# Editing an antibody against bacterial HPr

The binder covers a patch of the bacterial phosphocarrier protein HPr where a β-sheet meets a helix. The strands mix valines with lysines, while the helix sets acidic side chains beside hydrophobic ones.

Target: MQIHSKNQGKIVKLVCKVQVKNRMGLHTRPATTIVKLLQNCKSDVYFTHKQETINAKSILSILMLAARKNSKITIAVEGEDANDTMDKLIEAFESQFGE

Starting antibody Fv: VH: EVQLVESGGGLVQPGGSLRLSCAASGFKFRRSDFNWVRQAPGKGLEWVGEILAAVIDYTTHYAESVKGRFTISRDDSKNSLYLQMNSLKTEDTAVYYCARDLQYFGRENNKDQQQNPWGQGTTVTVSS VL: DIVMTQTPLSLSVTPGQPASISCKSSQSLRTPFGITPLNWVLQKPGQSPQRLIYEASNLASGVPDRFSGSGSGTDFTLKISRVEAEDVGVYYCMQTKEGVTFGQGTKLEIK

Predicted starting complex, target first:
């Protein structure tokens, strides 16, 4: 039996699919941008690619995904600032991390 | 405040074409995925297809029953979703609904995402 | 394709009595993140569909607490603890793990 009152404690879980548009994929520069973007967020953030799920707050984990251009990534964000965090991530992927 | 309004339905002969529109307001259209869902008279709901957001390159997917005949598109600058239907069959007779974000989960903290994701529908009749 | 099978397809219920609807998927709806992409949708007579329950057990905004959802994997249940006249309509389960697939619908009527 799940504790329903804790579900009302405003834990937000969001899932979104994004595509890597960067020519060189999620290499060191986009990976650094992601980690800096998430530096002060309170939510847990995970990327899933080809059935592998990693902690997106770890630059090494992002690089180990080996996500190339046109790779499809599922972003999962869970926490009280999940909406703001997801908005920032979507914007970063759309802008190709400034590249 | 969230609104989805379908239009463009009508009577068309088998083999004909028709284009449906869905006008959206009250939310960030560019960030949403969209679906077309249809309902034949007296029947249940049937998914037609989807078009995903710009961040995943407007990827589309279609139900097998419409693949190759129907094309979903969107114009983010006009907050509009479209369904181009070609080679229409009598089996395509239905009320067509547009719906947003059917695949997104847990967006309850965004008040525009908690509202009903369905439009009011537009009727397509394919008969001789 | 993930096939969704609802039972029963029709219910006739005396007001104040409970109702239960089963939905089975042809494949597990588990995901790597513990999200269960199973929803319940209600279509009242003459109206568009409306969201009732998301993620198997969470009530959508404005839905009375006499509705509840449960289940995991392949087996899901919608329950109405005390049916009221306003509950008349067709109930659909809907999976969103891979594309979107609806159950056949369950028509709920008042005796």
């Amino acid at each position: 039996m799940q504790i329903h009152s804790k579900n009302q404690g405003k834990i937000v879980k969001l899932v979104c699919k994004v595509q890597v548009k960067n020519r060189m994929g999620l290499h060191t520069r986009p990976a650094t941008t992601i980690v800096k973007l998430l530096q002060n967020c309170k939510s847990d953030v995970y990327f899933t690619h080809k059935q592998e799920t990693i902690n997106a707050k770890s630059i090494l984990s992002i690089l180990m995904l080996a996500a190339r251009k046109n790779s499809k990534i599922t972003i999962a964000v869970e926490g009280e600032d999940a909406n703001d965090t997801m908005d920032k991530l979507i914007e970063a992927f759309e802008s190709q991390f400034g590249e | 405040e969230v609104q989805l309004v379908e239009s463009g339905g009508g009577l068309v002969q088998p083999g004909g074409s028709l284009r449906l529109s869905c006008a959206a307001s009250g939310f960030k259209f560019r960030r949403s995925d969209f679906n077309w869902v249809r309902q034949a008279p007296g029947k249940g709901l049937e998914w037609v297809g989807e078009i995903l957001a710009a961040v995943i390159d407007y990827t589309t997917h279609y139900a097998e029953s419409v693949k190759g005949r129907f094309t979903i598109s969107r114009d983010d600058s006009k907050n509009s979703l479209y369904l181009q239907m070609n080679s229409l069959k009598t089996e395509d007779t239905a009320v067509y609904y547009c719906a947003r974000d059917l695949q997104y989960f847990g967006r309850e903290n965004n008040k525009d995402q908690q509202q009903n994701p369905w439009g009011q529908g537009t009727t397509v009749t394919v008969s001789s | 394709d993930i096939v969704m099978t609802q039972t029963p397809l029709s219910l006739s219920v005396t007001p104040g009595q409970p109702a239960s609807i089963s939905c089975k998927s042809s494949q597990s709806l588990r995901t790597p993140f513990g999200i269960t992409p199973l929803n319940w949708v209600l279509q009242k007579p003459g109206q568009s569909p409306q969201r009732l329950i998301y993620e198997a057990s969470n009530l959508a905004s404005g839905v009375p607490d006499r509705f509840s959802g449960s289940g995991s994997g392949t087996d899901f249940t919608l329950k109405i603890s005390r049916v009221e006249a306003e509950d008349v309509g067709v109930y659909y389960c809907m999976q969103t793990k891979e594309g979107v697939t609806f159950g056949q619908g369950t028509k709920l009527e008042i005796k």

H: and L: mark the binder's heavy and light chains, each numbered sequentially; residues without a prefix belong to the target. All structures and binding changes here are computed, and none has been checked by measurement. The starting design is the first running best.

## H:Ile56 to Leu, H:Tyr104 to Phe, L:Phe33 to Leu, L:Ile35 to Leu

Q: H:Ile56 rests against Lys17, Val18, Gln19 and Lys72. H:Tyr104 and L:Ile35 meet Val15, the latter also Lys13. L:Phe33 touches Tyr46 and Ala76, with a backbone hydrogen bond to Lys13. How do these hydrophobic replacements fare?

A: The variant is predicted to bind more weakly. Its placement is uncertain, so contacts cannot explain why.

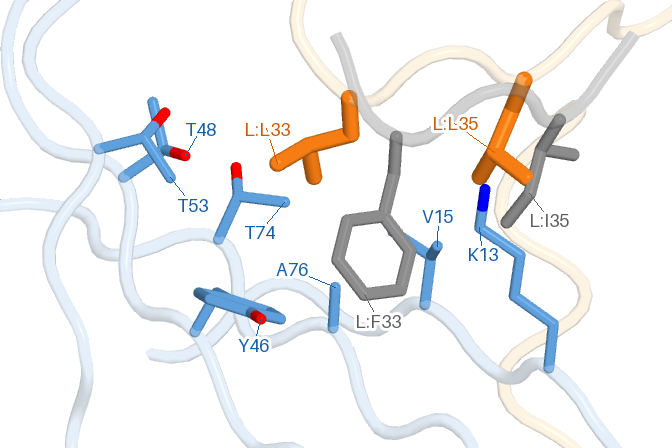
L:Phe33 to Leu and L:Ile35 to Leu near Lys13 and Val15, with old side chains gray, new ones orange and target residues blue. In every panel, a dashed line is a polar contact in that particular model; the text follows the consensus of the predictions, so the two can differ.

## H:Phe105 to His, L:Pro32 to Asp, L:Phe33 to Tyr, L:Ala60 to Ser

Q: H:Phe105 lies on Val15 and L:Phe33 on Tyr46 and Ala76; the other two make no lasting contact. What does added polarity do?

A: It is predicted to diminish binding. No reliable pose emerges, though more polar rings may suit these hydrophobic contacts less well.

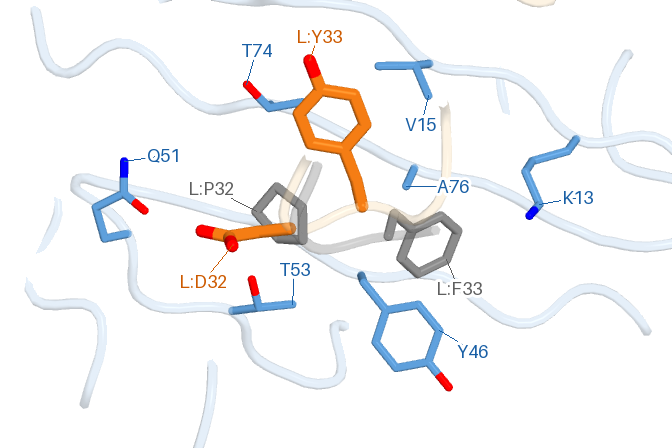
L:Phe33 to Tyr and L:Pro32 to Asp near Tyr46 and Ala76.

## H:Gly106 to Asp, H:Arg107 to Asn, H:Asn109 to Asp, L:Phe33 to Arg

Q: In CDR-H3, H:Gly106 has no steady partner, H:Arg107 grazes Cys16 and H:Asn109 meets Val12. What if their charges change along with that of L:Phe33?

A: The combination is computed to be unfavorable. Its geometry is unresolved, leaving the cause open.

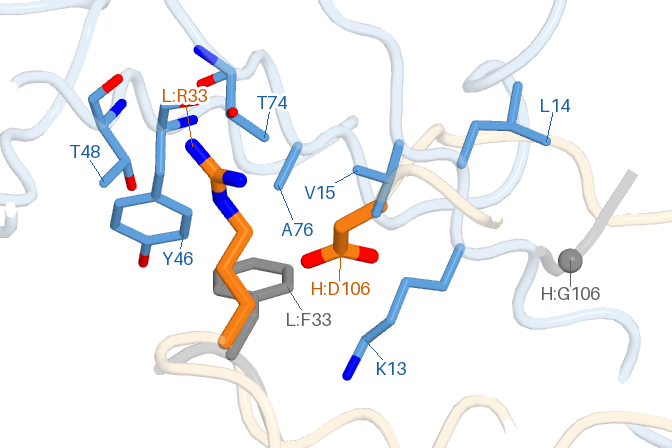
L:Phe33 to Arg and H:Gly106 to Asp, laid onto the earlier pose near Lys13 and Val15.

## H:Glu108 to Gly

Q: This CDR-H3 glutamate has no stable target contact. Does removing its side chain matter?

A: The edit is predicted to boost binding and joins the running best. The glycine brushes Leu14 and Asn83. Such light contacts explain little; extra backbone freedom or the lost charge may help the loop settle.

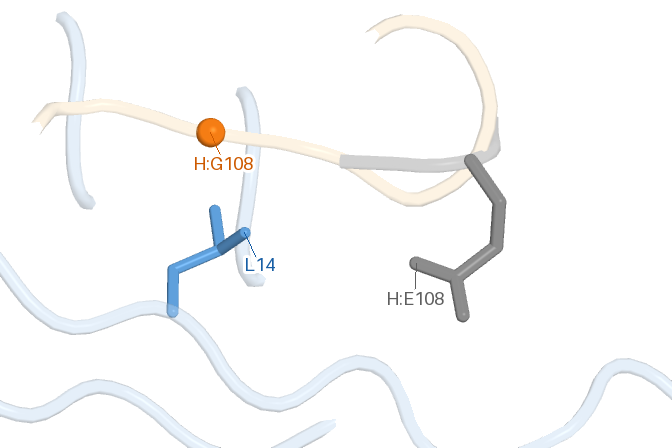
H:Glu108 to Gly near Leu14, with the old binder laid onto the new pose.

## H:Ile56 to Leu, H:Arg107 to Ser, H:Asn109 to Leu, L:Leu59 to Arg

Q: H:Ile56 covers the strand around Val18. H:Arg107 now skims Val15, Cys16 and Ile90, H:Asn109 skims Leu14 and Asn83, and L:Leu59 has no steady partner. What follows from replacing them?

A: Predicted binding is about the same, so the running best stays. H:Leu56 keeps the old contacts, H:Leu109 reaches Met86 and Ile90, and H:Gly106 pairs with the Lys17 backbone. H:Phe105 gains Val15 as L:Ile35 loses it, so gains and losses may cancel.

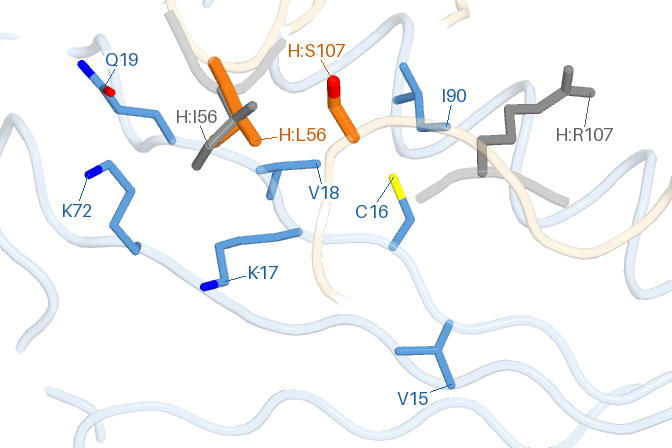
H:Ile56 to Leu and H:Arg107 to Ser near Cys16, Lys17 and Val18.

## H:Ala54 to Gln

Q: H:Ala54, in CDR-H2, makes a backbone hydrogen bond to Lys21. How does a longer, polar residue fare?

A: This variant is predicted to bind more tightly and becomes the running best. The glutamine only grazes Glu94, but H:Arg31 gains a salt bridge to Glu94, H:Val55 reaches Phe93 and H:Phe105 meets Val15. The benefit is probably indirect, through better seating of its neighbors.

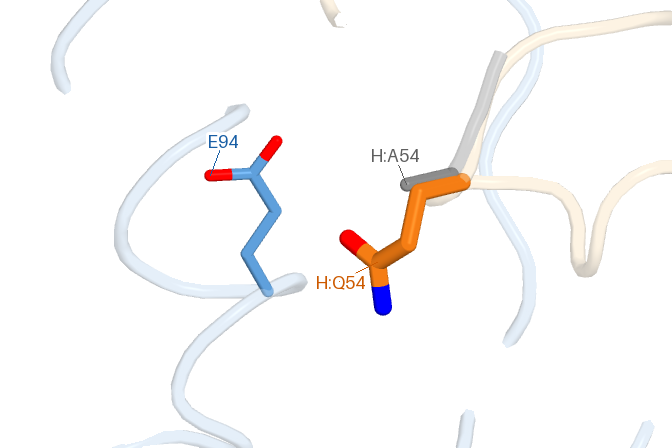
H:Ala54 to Gln beside Glu94.

## H:Arg31 to Glu, H:Val55 to His, H:Arg107 to Phe, L:Phe33 to Ile

Q: H:Arg31 forms salt bridges with Asp87, Glu91 and Glu94, and H:Val55 nestles among Val18, Ile90, Phe93 and Glu94. H:Arg107 touches Cys16, and L:Phe33 covers Val15 and Ala76. What happens when all four change?

A: Binding is predicted to be much weaker, with no dependable pose. Glutamate facing an acidic helix plausibly causes repulsion, although that edit is not isolated.

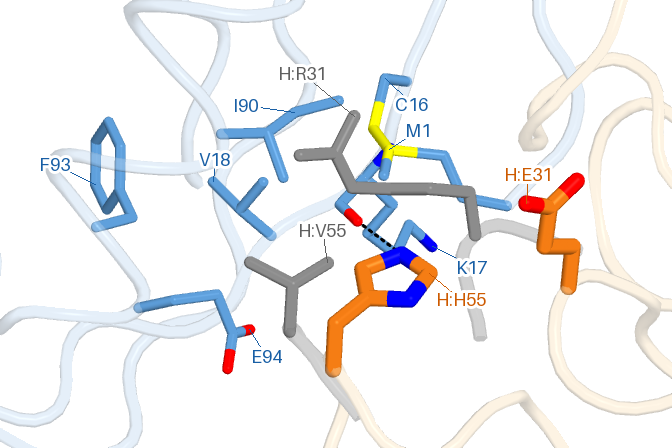
H:Val55 to His and H:Arg31 to Glu near Val18, Ile90 and Glu94.

## H:Arg30 to Gln, H:Val55 to Lys, H:Asp57 to Asn, H:Gly106 to Lys

Q: H:Arg30 pairs with Glu94, and H:Asp57 brushes Gln19 and Lys21. H:Val55 and H:Gly106 bond backbone to backbone with Gln19 and Val15, respectively. What does redistributing charge here do?

A: It is computed to be strongly unfavorable. The binder cannot be placed confidently, but a lost salt bridge or lysine in valine's hydrophobic niche could contribute.

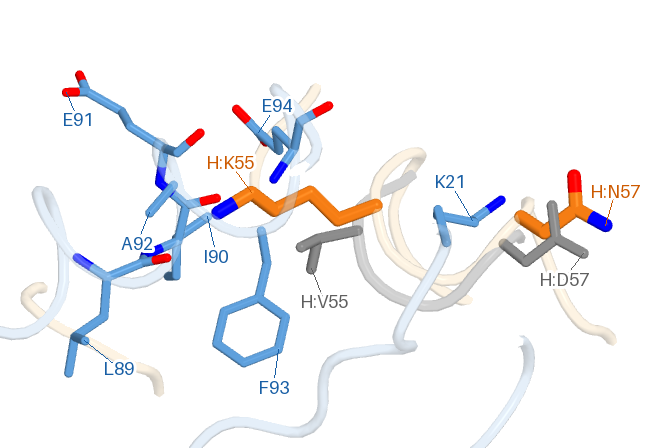
H:Val55 to Lys and H:Asp57 to Asn, laid onto the earlier pose near Lys21, Phe93 and Glu94.

## H:Tyr104 to Trp, H:Phe105 to Leu, H:Asn109 to Gly, L:Phe33 to Asn

Q: Both phenylalanines press against Val15, which H:Tyr104 lightly touches, while H:Asn109 meets Asn83. How does reshaping this aromatic group play out?

A: The edits are predicted to diminish binding sharply. New contacts are uncertain; losing two rings around Val15 is one possible cause.

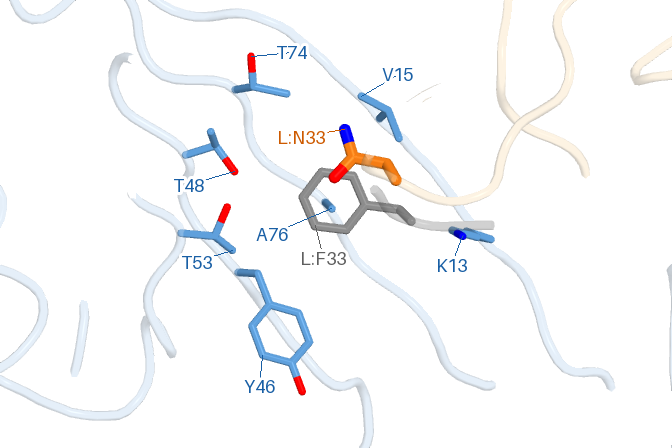
L:Phe33 to Asn near Val15, Tyr46 and Ala76.

## H:Phe105 to Gln

Q: This CDR-H3 ring lies across Val15 and Lys17. What does an amide do in its place?

A: The variant is predicted to bind more weakly. Glutamine finds no lasting contact and the binder shifts, suggesting that this strand needs a broad hydrophobic partner.

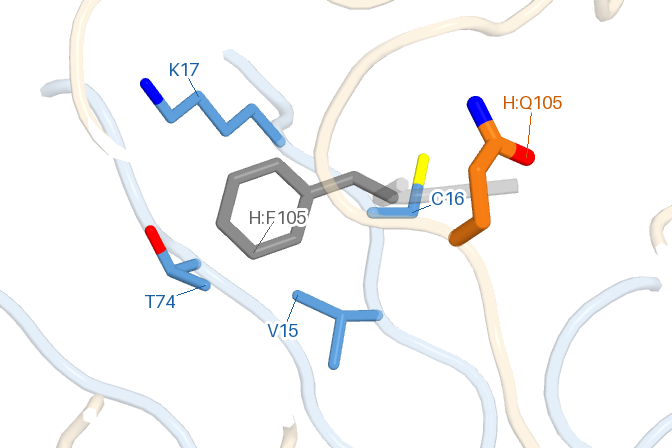
H:Phe105 to Gln near Val15 and Lys17.

## H:Ile56 to Leu, H:Asn110 to Ala, L:Phe33 to Leu, L:Gly34 to Trp

Q: H:Ile56 sits by Val18 and L:Phe33 on Val15 and Ala76, while H:Asn110 grazes Val12 and L:Gly34 grazes Lys13. What comes of moving bulk around?

A: Predicted binding is essentially unchanged, and the edits are not kept. L:Trp34 spreads over Lys13, Ala76, Val77 and Glu78, the H:Ala110 backbone bonds to Asn83, and H:Lys28 pairs with Asp87. However, H:Val55 loses Phe93 and L:Ile35 loses Lys13, perhaps offsetting those gains.

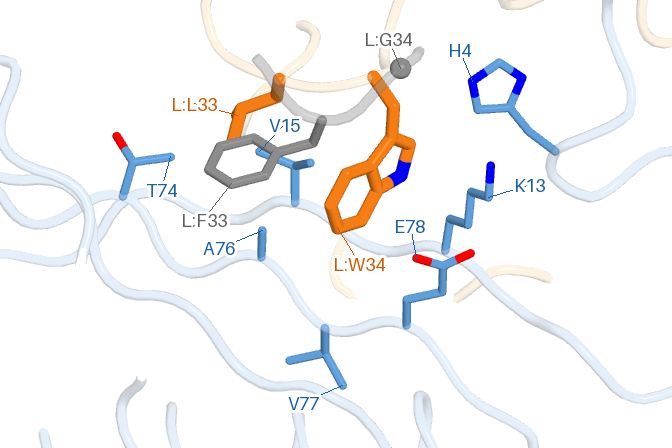
L:Phe33 to Leu and L:Gly34 to Trp near Lys13, Ala76 and Glu78.

## H:Asn116 to Asp

Q: This CDR-H3 residue makes no steady contact with HPr. Does a negative charge register?

A: The edit is computed to be unfavorable. Aspartate also stays off the target, yet the pose shifts: H:Phe105 loses Lys17 and H:Asn109 loses Asn83, while L:Phe33 gains Thr74. The charge may alter how the loop sits.

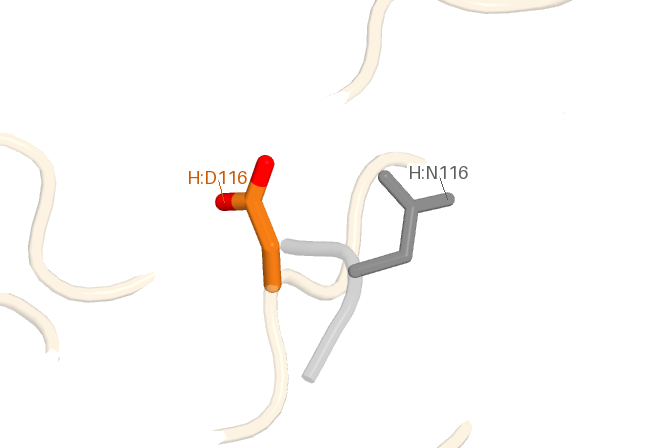
H:Asn116 to Asp, with no target residue close enough to draw.

## H:Gln54 to Leu

Q: H:Gln54 only brushes Glu94. How does a nonpolar residue of similar size compare?

A: Leucine is predicted to diminish binding. It makes a backbone hydrogen bond to Lys21, as alanine did, but H:Arg31 loses Glu94 and H:Val55 loses Phe93. Both contacts arrived with glutamine, suggesting that its polarity matters more than bulk alone.

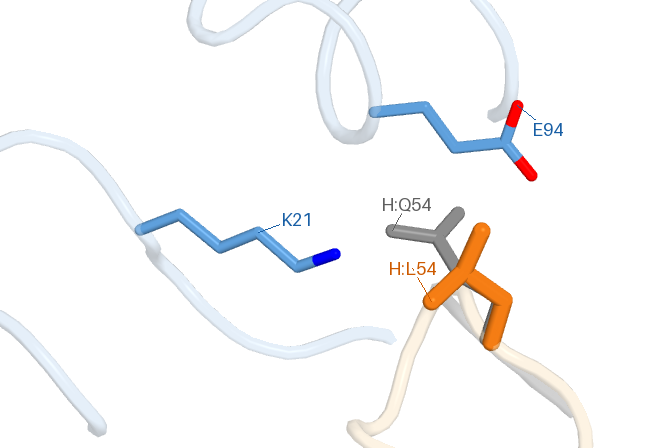
H:Gln54 to Leu near Lys21 and Glu94.

## H:Val55 to Ile, H:Ile56 to Phe, H:Asp57 to Glu, H:Arg107 to Ile

Q: H:Val55 fits between strand and helix, H:Ile56 lies along Lys17 to Gln19, H:Asp57 skims Gln19 and Lys21, and H:Arg107 meets Cys16. What happens as the three CDR-H2 side chains grow and the arginine shrinks?

A: The variant is predicted to bind far more weakly. Crowding at CDR-H2 is plausible, but no trustworthy pose confirms it.

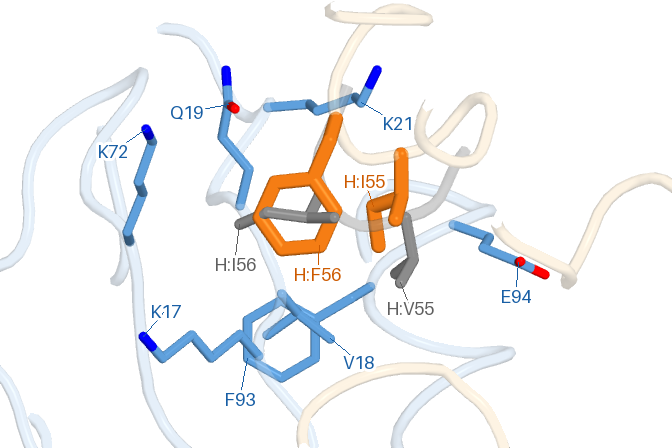
H:Val55 to Ile and H:Ile56 to Phe near Val18, Gln19 and Phe93.

## H:Ile56 to Leu, H:Gln103 to Asn, H:Arg107 to Thr, L:Pro32 to Asp

Q: H:Ile56 contacts Lys17, Val18, Gln19 and Lys72, and H:Arg107 contacts Cys16. H:Gln103 and L:Pro32 lack steady partners. What does this combination do?

A: It is predicted to bind much more tightly and becomes the running best. H:Thr107 rests on Cys16 and Ile90, H:Leu56 keeps all but Gln19, L:Asp32 grazes Thr48 and H:Asn103 stays free. H:Phe105 trades Val15 for Cys16, while H:Val55 loses Ile90 and H:Asn109 loses Asn83. Compact threonine may fit between strand and helix better than arginine, but no single edit can take the credit.

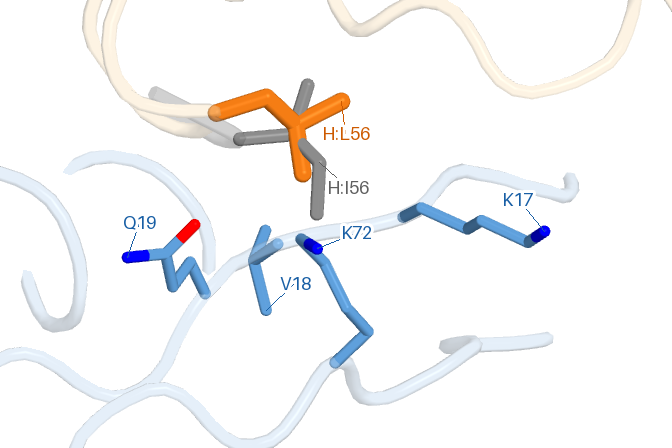
H:Ile56 to Leu near Lys17, Val18, Gln19 and Lys72.

## What HPr wants from a binder

That last variant is the overall best, predicted to bind far more tightly than the start. It carries H:Ala54 to Gln, H:Ile56 to Leu, H:Gln103 to Asn, H:Arg107 to Thr, H:Glu108 to Gly and L:Pro32 to Asp.

Final design: VH: EVQLVESGGGLVQPGGSLRLSCAASGFKFRRSDFNWVRQAPGKGLEWVGEILAQVLDYTTHYAESVKGRFTISRDDSKNSLYLQMNSLKTEDTAVYYCARDLNYFGTGNNKDQQQNPWGQGTTVTVSS VL: DIVMTQTPLSLSVTPGQPASISCKSSQSLRTDFGITPLNWVLQKPGQSPQRLIYEASNLASGVPDRFSGSGSGTDFTLKISRVEAEDVGVYYCMQTKEGVTFGQGTKLEIK

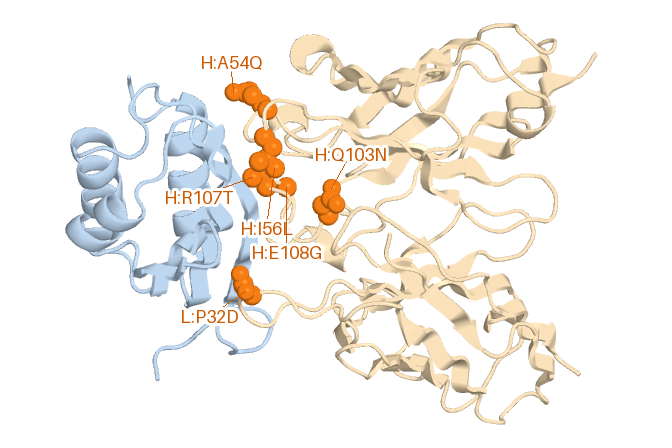
The final complex, with the target pale blue, the binder pale orange and side chains that differ from the start as orange spheres.

The predictions favor positive charge against the acidic helix, supplied by H:Arg30 and H:Arg31. Along the strands they favor hydrophobic side chains: compact H:Val55 and H:Leu56 around Val18, aromatic H:Phe105 over Cys16 and Lys17, and L:Phe33 over Val15 and Ala76. Backbone hydrogen bonds to Lys13, Lys17, Gln19 and Lys21 accompany this packing. Polar H:Gln54 and flexible H:Gly108 each have support from a single edit, whereas small H:Thr107 is favored only as part of a group.

The predictions discourage a polar replacement for H:Phe105, leucine in place of H:Gln54, and aspartate in place of H:Asn116. Less directly, the combined edits argue against removing the helix-facing arginines or enlarging H:Val55.